Q: The target is a bacterial TfoX N-terminal domain-containing protein: MSAKKTASAIPAAKLALYDRLLATDQGIERKGATIPYTSTNGKMFTYLSPTGDLRLRLPDEDRDAFMKKYRTKPVVQSDVVMKDWVGVPSALFARTAELKPYLAMSRAYAARLGTKKGPSATSSRPGRPPAARAPARRTTPSR

The binder is a nanobody, numbered sequentially along its chain, and starts as: QVQLVESGGGLVQPGRSLRLSCAASGYTFDFDFMAWYRQAPGKQRELVASIFFGSLTFYADSVKGRFTISRDNGKNTVYLQMNSLKPEDTAVYYCNVGDGGYWGQGTQVTVSS

This is the structural model for those sequences.
């Protein structure tokens, strides 16, 4: 059976580090009535565990590189490995400037996840790039 | 737009059980966060239970051990199993996704002897 979890036990110091990181991007709102988290389009990209450990959502290659660089492990939640989530070591959590590019990366990744509605079938039309249909000659007026 | 439809409410005697369901009507969103709230007459809306990712759950102290939140894998359907119901559980129960972004219309639960 699942172990008890107490969301109200997050240390104030950990919450302060989280808010400092989130403040590096003015477009991010901290959410959560139980655990603090961030999301876009219904998809989370960061959260604090019930004990205040920062978790970060990254695409597979960036997640693997992050784990190797910082010698950290995938998140396990209720005995399930959470594939695209990684734990941020406590020492790194205090290094806001170093985490800033990863925060931006995670937000962008979640935005892409939120626009996918689980297409049951990809169009199997090989050889037709979808983005090349409407090239406007006036697509570079803002330089 | 997302519409949420709650069902499973009703009038029951104390000590009995109900199971509430909430599903997206006419559209499926894959939300990481889903929750049940309730509001009794004259009271503020309060969180009853929440579920993150289908596995990380939280409960109000007043319902711990009696209520269980769950969701179907791959579906935007969340459930609230309510056991050992008490008169103080009487309220309108609301489904919420996106942490306040989308709400259902509510389903009445009345626990009365």

Where do they meet?

A: On target strands and loops. In the binder's CDR1, Asp32 forms salt bridges with target Lys43 and Arg57. In CDR2, Phe52, Phe53 and Phe58 cover a largely hydrophobic surface including target Ile35, Tyr37, Met44 and Trp85. CDR3's Asp99 rests against target Lys31. Every structure here, and every verdict on binding, is computed rather than measured.

Q: The first round mutates the binder, with tryptophan in place of Phe52 and valine in place of Gly98. What happens?

A: Predicted affinity decreases sharply, and no reliable pose emerges. Phe52 sits against target Ile35, Tyr37 and Met44, where tryptophan may be too bulky. The starting design remains the reference, the best so far.

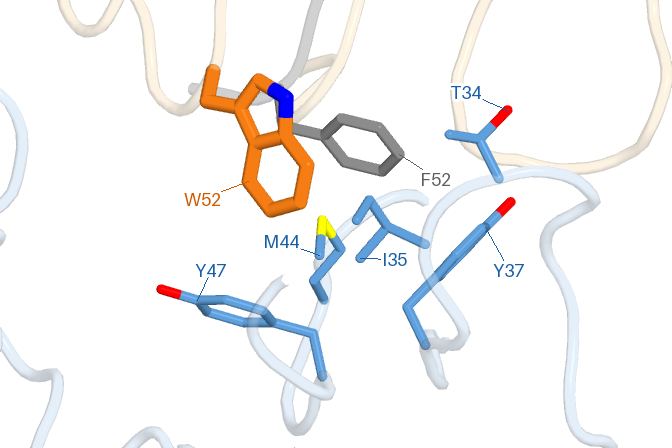
Tryptophan in place of Phe52 near target Ile35, Tyr37 and Met44, with old side chains gray, new ones orange and target residues blue. Here and below, any dashes link polar atoms that lie close in one sampled model; the text counts only contacts that most of the models share.

Q: Serine in place of Phe29, and aspartate in place of Gly100?

A: The modelled interface improves, making this the reference. Neither old residue has a steady contact. In a shifted pose, Ser29 brushes target Leu113, Gly114 and Lys116, while Asp100 grazes target Lys31. Opposite charges may help, but such faint contacts explain little.

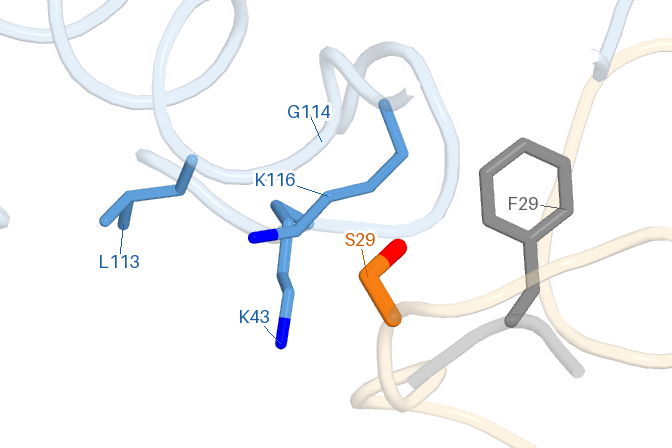
Serine in place of Phe29 near target Leu113, Gly114 and Lys116, with the old binder superimposed.

Q: Leucine in place of Ser29, glutamate in place of Asp30 and histidine in place of Phe53?

A: This is a much poorer predicted binder, with no dependable pose. Phe53 nestles among target Met44, Tyr47, Met82 and Trp85, which probably suit polar histidine badly.

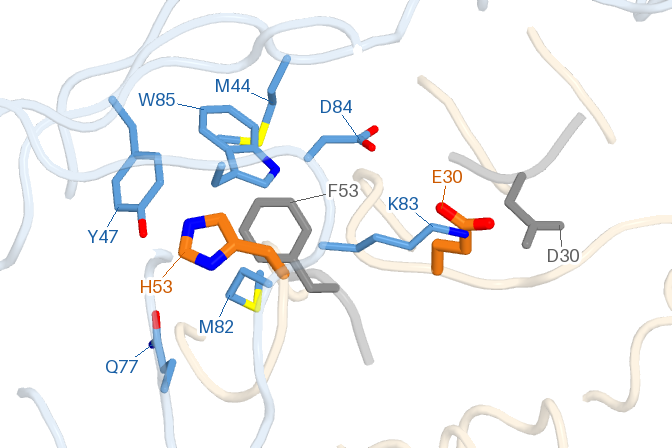
Histidine in place of Phe53 and glutamate in place of Asp30, with target Met44, Tyr47, Met82 and Trp85.

Q: Tyrosine in place of Phe33, and leucine in place of Phe52?

A: The modelled interface deteriorates. The binder shifts, and both positions lose their packing against target Tyr37. Leu52 also leaves target Ile35, lying against Met44 and Tyr47.

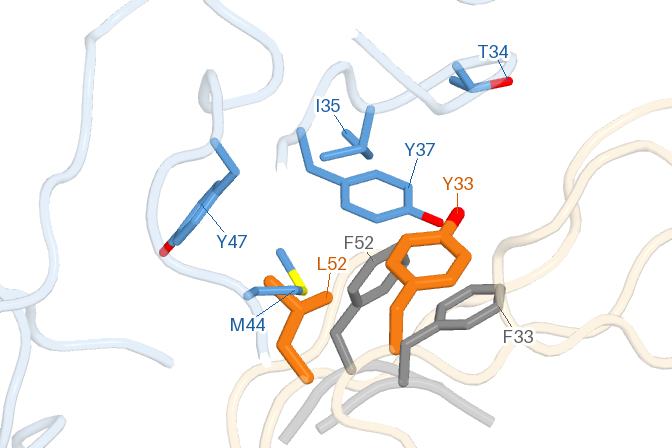
Leucine in place of Phe52 and tyrosine in place of Phe33, near target Ile35, Tyr37 and Met44.

Q: Leucine in place of Phe52 again, now with glutamate in place of Asp99?

A: The pair is predicted to be harmful. Glu99 gains a hydrogen bond to target Tyr37, but Leu52 keeps only target Met44, suggesting that leucine cannot span the surface the ring covers.

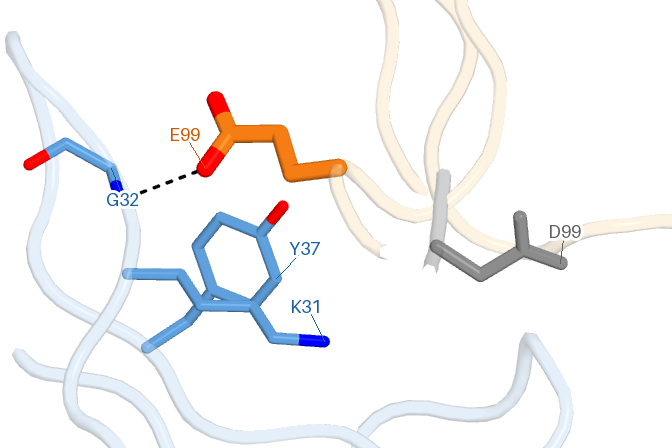
Glutamate in place of Asp99 near target Lys31 and Tyr37, with the old binder superimposed.

Q: Tyrosine in place of Phe58, alanine in place of Asp99 and threonine in place of Gly101?

A: Predicted affinity decreases. Tyr58 adds target Pro50 and Ala99 meets target Tyr37, but the pose moves, perhaps at a greater cost: binder Asp32 loses its backbone hydrogen bond to target Gly42 and its packing against Lys43.

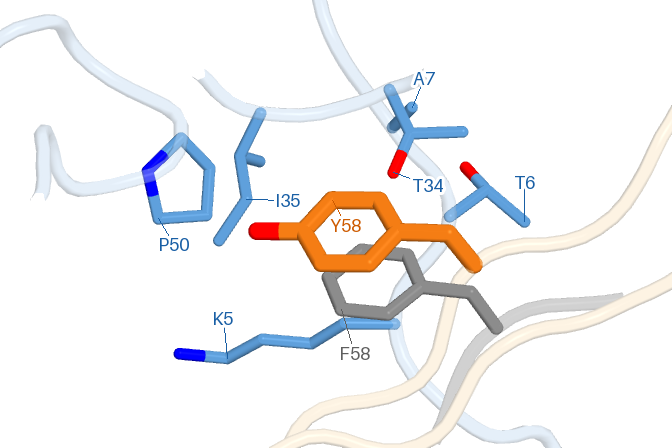
Tyrosine in place of Phe58, beside target Thr34, Ile35 and Pro50.

Q: Serine in place of Asp32, and valine in place of Asp100?

A: The modelled interface deteriorates badly, leaving the pose uncertain. Short, neutral serine cannot replace Asp32's salt bridges to target Lys43 and Arg57, a likely cause.

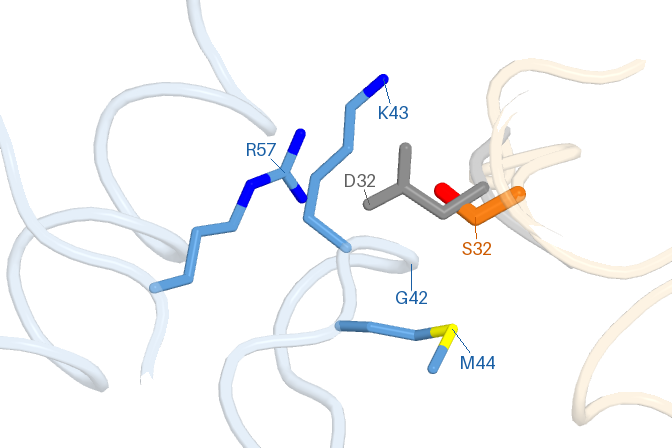
Serine in place of Asp32, near target Lys43 and Arg57.

Q: Asparagine in place of Phe31, and glutamine in place of Asp99?

A: These are predicted to be very harmful, and no clear pose results. Losing the ring against target Gly42 or the charge near target Lys31 could be responsible.

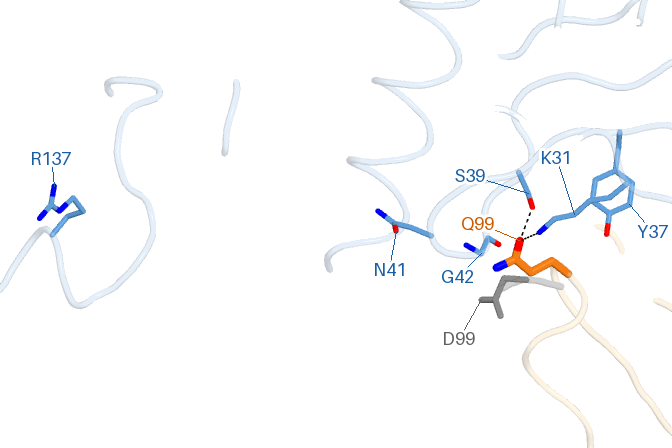
Glutamine in place of Asp99, near target Lys31, Asn41 and Gly42.

Q: Lysine in place of Asp30, glutamine in place of Phe31 and tryptophan in place of Asp32?

A: Predicted affinity decreases steeply, without a trustworthy pose. CDR1 trades two negative charges for a positive one, which target Lys43 and Arg57 would probably repel.

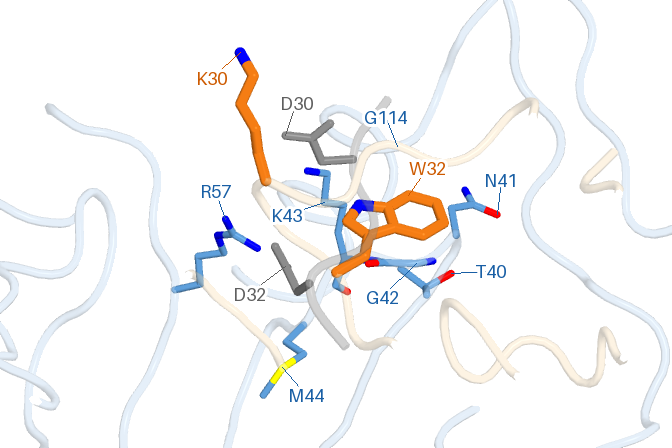
Tryptophan in place of Asp32 and lysine in place of Asp30, overlaid on the earlier pose near target Lys43 and Arg57.

Q: Valine in place of Thr28, and isoleucine in place of Leu56?

A: The result is a poorer predicted binder. As the pose shifts, Val28 meets target Asn41, and Ile56 keeps target Gln77 while adding Met82. These contacts do not explain the decline.

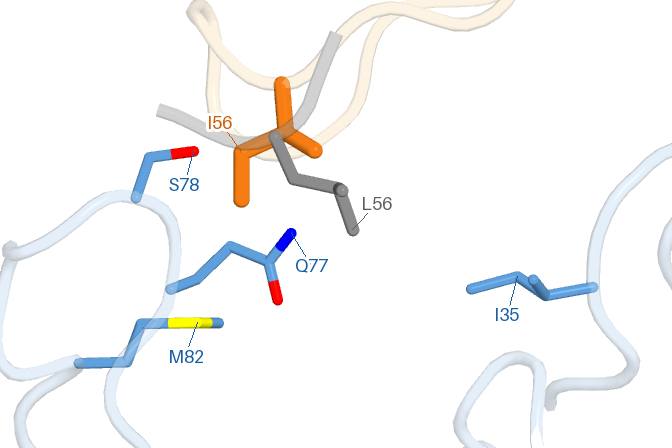
Isoleucine in place of Leu56, near target Gln77 and Met82.

Q: Tyrosine in place of Phe52, valine in place of Leu56 and valine in place of Gly101?

A: The modelled interface deteriorates. Val56 adds target Met82 and Val101 finds no steady partner. Tyr52, like leucine earlier, loses target Tyr37, which may be what matters.

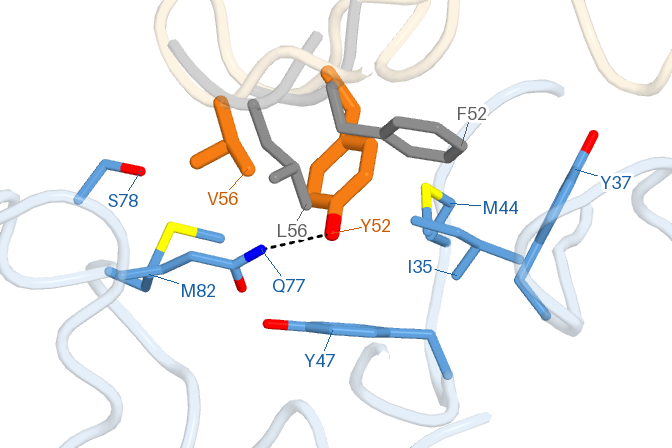
Tyrosine in place of Phe52 and valine in place of Leu56, near target Tyr37, Met44 and Gln77.

Q: Tryptophan in place of Phe33, valine in place of Leu56 and valine in place of Tyr102?

A: Together they are predicted to be severely harmful, with no credible pose. Tryptophan may crowd target Tyr37, where Phe33 rests, though the other mutations could contribute.

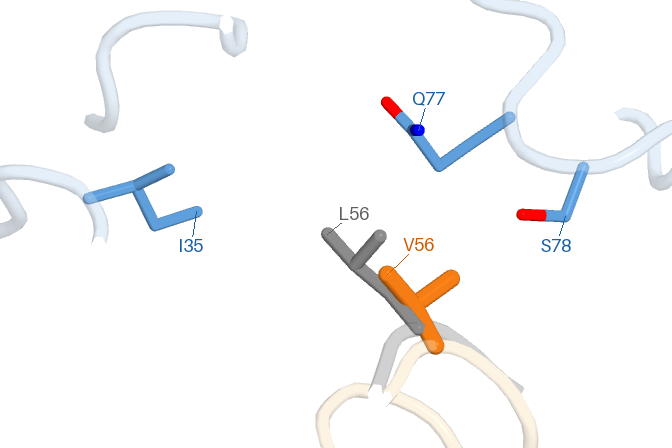
Valine in place of Leu56, overlaid on the earlier pose near target Gln77 and Ser78.

Q: Phenylalanine in place of Gly26, and tyrosine in place of Phe53?

A: Predicted affinity decreases greatly, and the pose is unresolved. Tyr53 would bring a hydroxyl into the hydrophobic pocket by target Met44 and Trp85. Replacing Gly26, which skims target Pro119, might also strain CDR1.

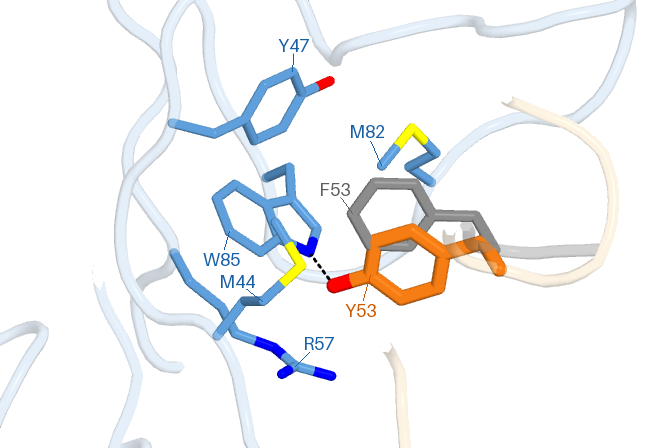
Tyrosine in place of Phe53, among target Met44, Tyr47, Met82 and Trp85.

Q: Tyrosine in place of Phe33, leucine in place of Phe53 and aspartate in place of Gly101?

A: This is a better predicted binder and becomes the reference. The pose shifts, with Leu53 retaining target Met44, Tyr47, Met82 and Trp85, so that pocket apparently needs no aromatic ring. Tyr33 only brushes target Tyr37 and Asp101 has no steady contact, leaving the gain's source unclear.

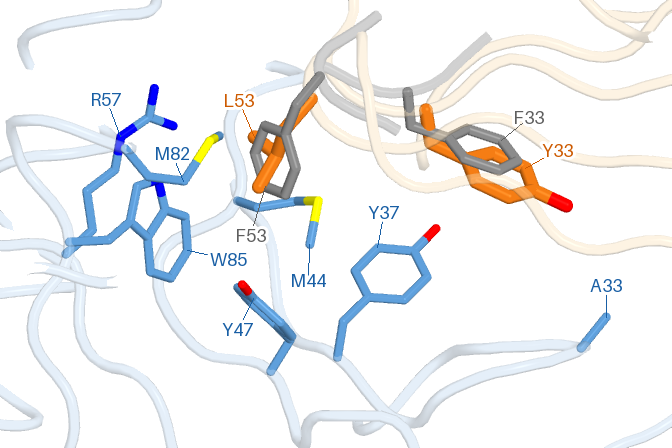
Leucine in place of Phe53 and tyrosine in place of Phe33, near target Tyr37, Met44 and Trp85.

Q: Methionine in place of Asp32, and tryptophan in place of Tyr33?

A: The modelled interface deteriorates drastically, with no settled pose. Methionine cannot form salt bridges with target Lys43 and Arg57, and tryptophan again adds bulk near target Tyr37.

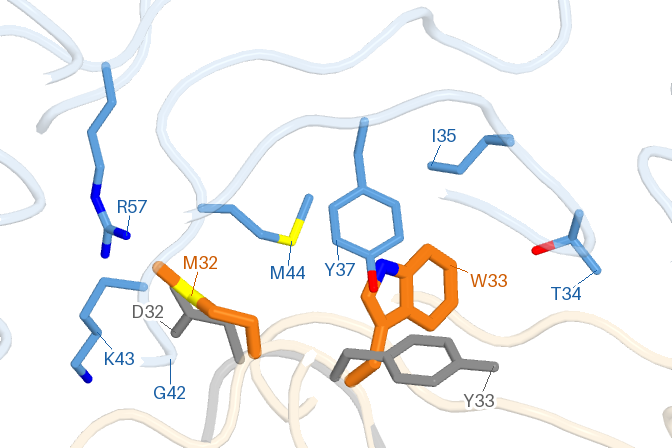
Methionine in place of Asp32 and tryptophan in place of Tyr33, overlaid on the earlier pose near target Tyr37, Lys43 and Arg57.

Q: Tyrosine in place of Phe31, and arginine in place of Leu53?

A: They make a far poorer predicted binder, lacking a convincing pose. Phe31 only grazes target Gly42 here, so the likelier problem is a positive charge in the hydrophobic pocket, near target Arg57.

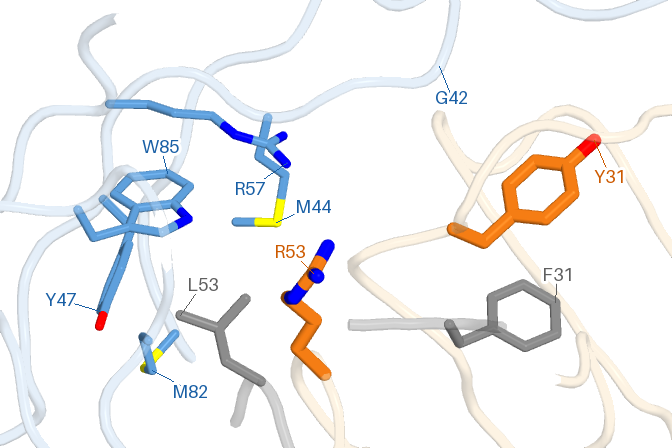
Arginine in place of Leu53 and tyrosine in place of Phe31, near target Gly42, Met44 and Arg57.

Q: Tyrosine in place of Thr28, and serine in place of Asp30?

A: Predicted affinity increases, giving a new reference. Tyr28 lies against target Asn41, whereas threonine has no steady contact, and Ser30 hydrogen-bonds to target Lys43, as Asp30's backbone does. The shifted pose adds hydrogen bonds from binder Gly26, Ser29 and Asp99 to target Lys116, Gly114 and Gly32, respectively, which plausibly contribute.

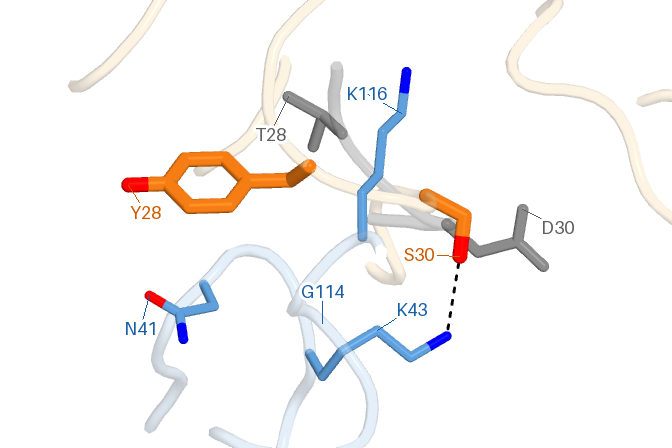
Serine in place of Asp30 and tyrosine in place of Thr28 near target Asn41 and Lys43, with the old binder superimposed.

Q: Which design is best overall?

A: That last one, a far better predicted binder than the start, with a confidently modelled interface. It carries forward Tyr28, Ser29, Ser30, Tyr33, Leu53, Asp100 and Asp101: QVQLVESGGGLVQPGRSLRLSCAASGYYSSFDYMAWYRQAPGKQRELVASIFLGSLTFYADSVKGRFTISRDNGKNTVYLQMNSLKPEDTAVYYCNVGDDDYWGQGTQVTVSS

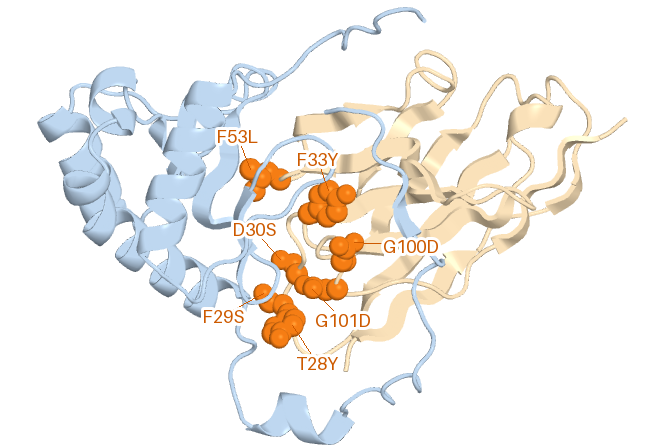
The final complex, with the target pale blue, the binder pale orange and side chains differing from the start as orange spheres.

Q: What does this target want from a binder?

A: Since mutations always come in groups, individual preferences are inferences. The predictions favor aspartate at binder position 32, paired with target Lys43 and Arg57; phenylalanine at 52, spanning target Ile35, Tyr37 and Met44; and nonpolar leucine or phenylalanine at 53, in the pocket by target Trp85.

Around that core, they favor binder Tyr28 and Phe31 against target Asn41 and Gly42, small hydrogen-bonding serines at 29 and 30, and Leu56 and Phe58 packed against target Gln77 and Ile35. Acidic CDR3 residues suit target Lys31, which forms a salt bridge with binder Asp101 in the final model. They argue against removing the charge at binder position 32, putting polar or charged side chains at 53, or introducing tryptophan at 33 or 52.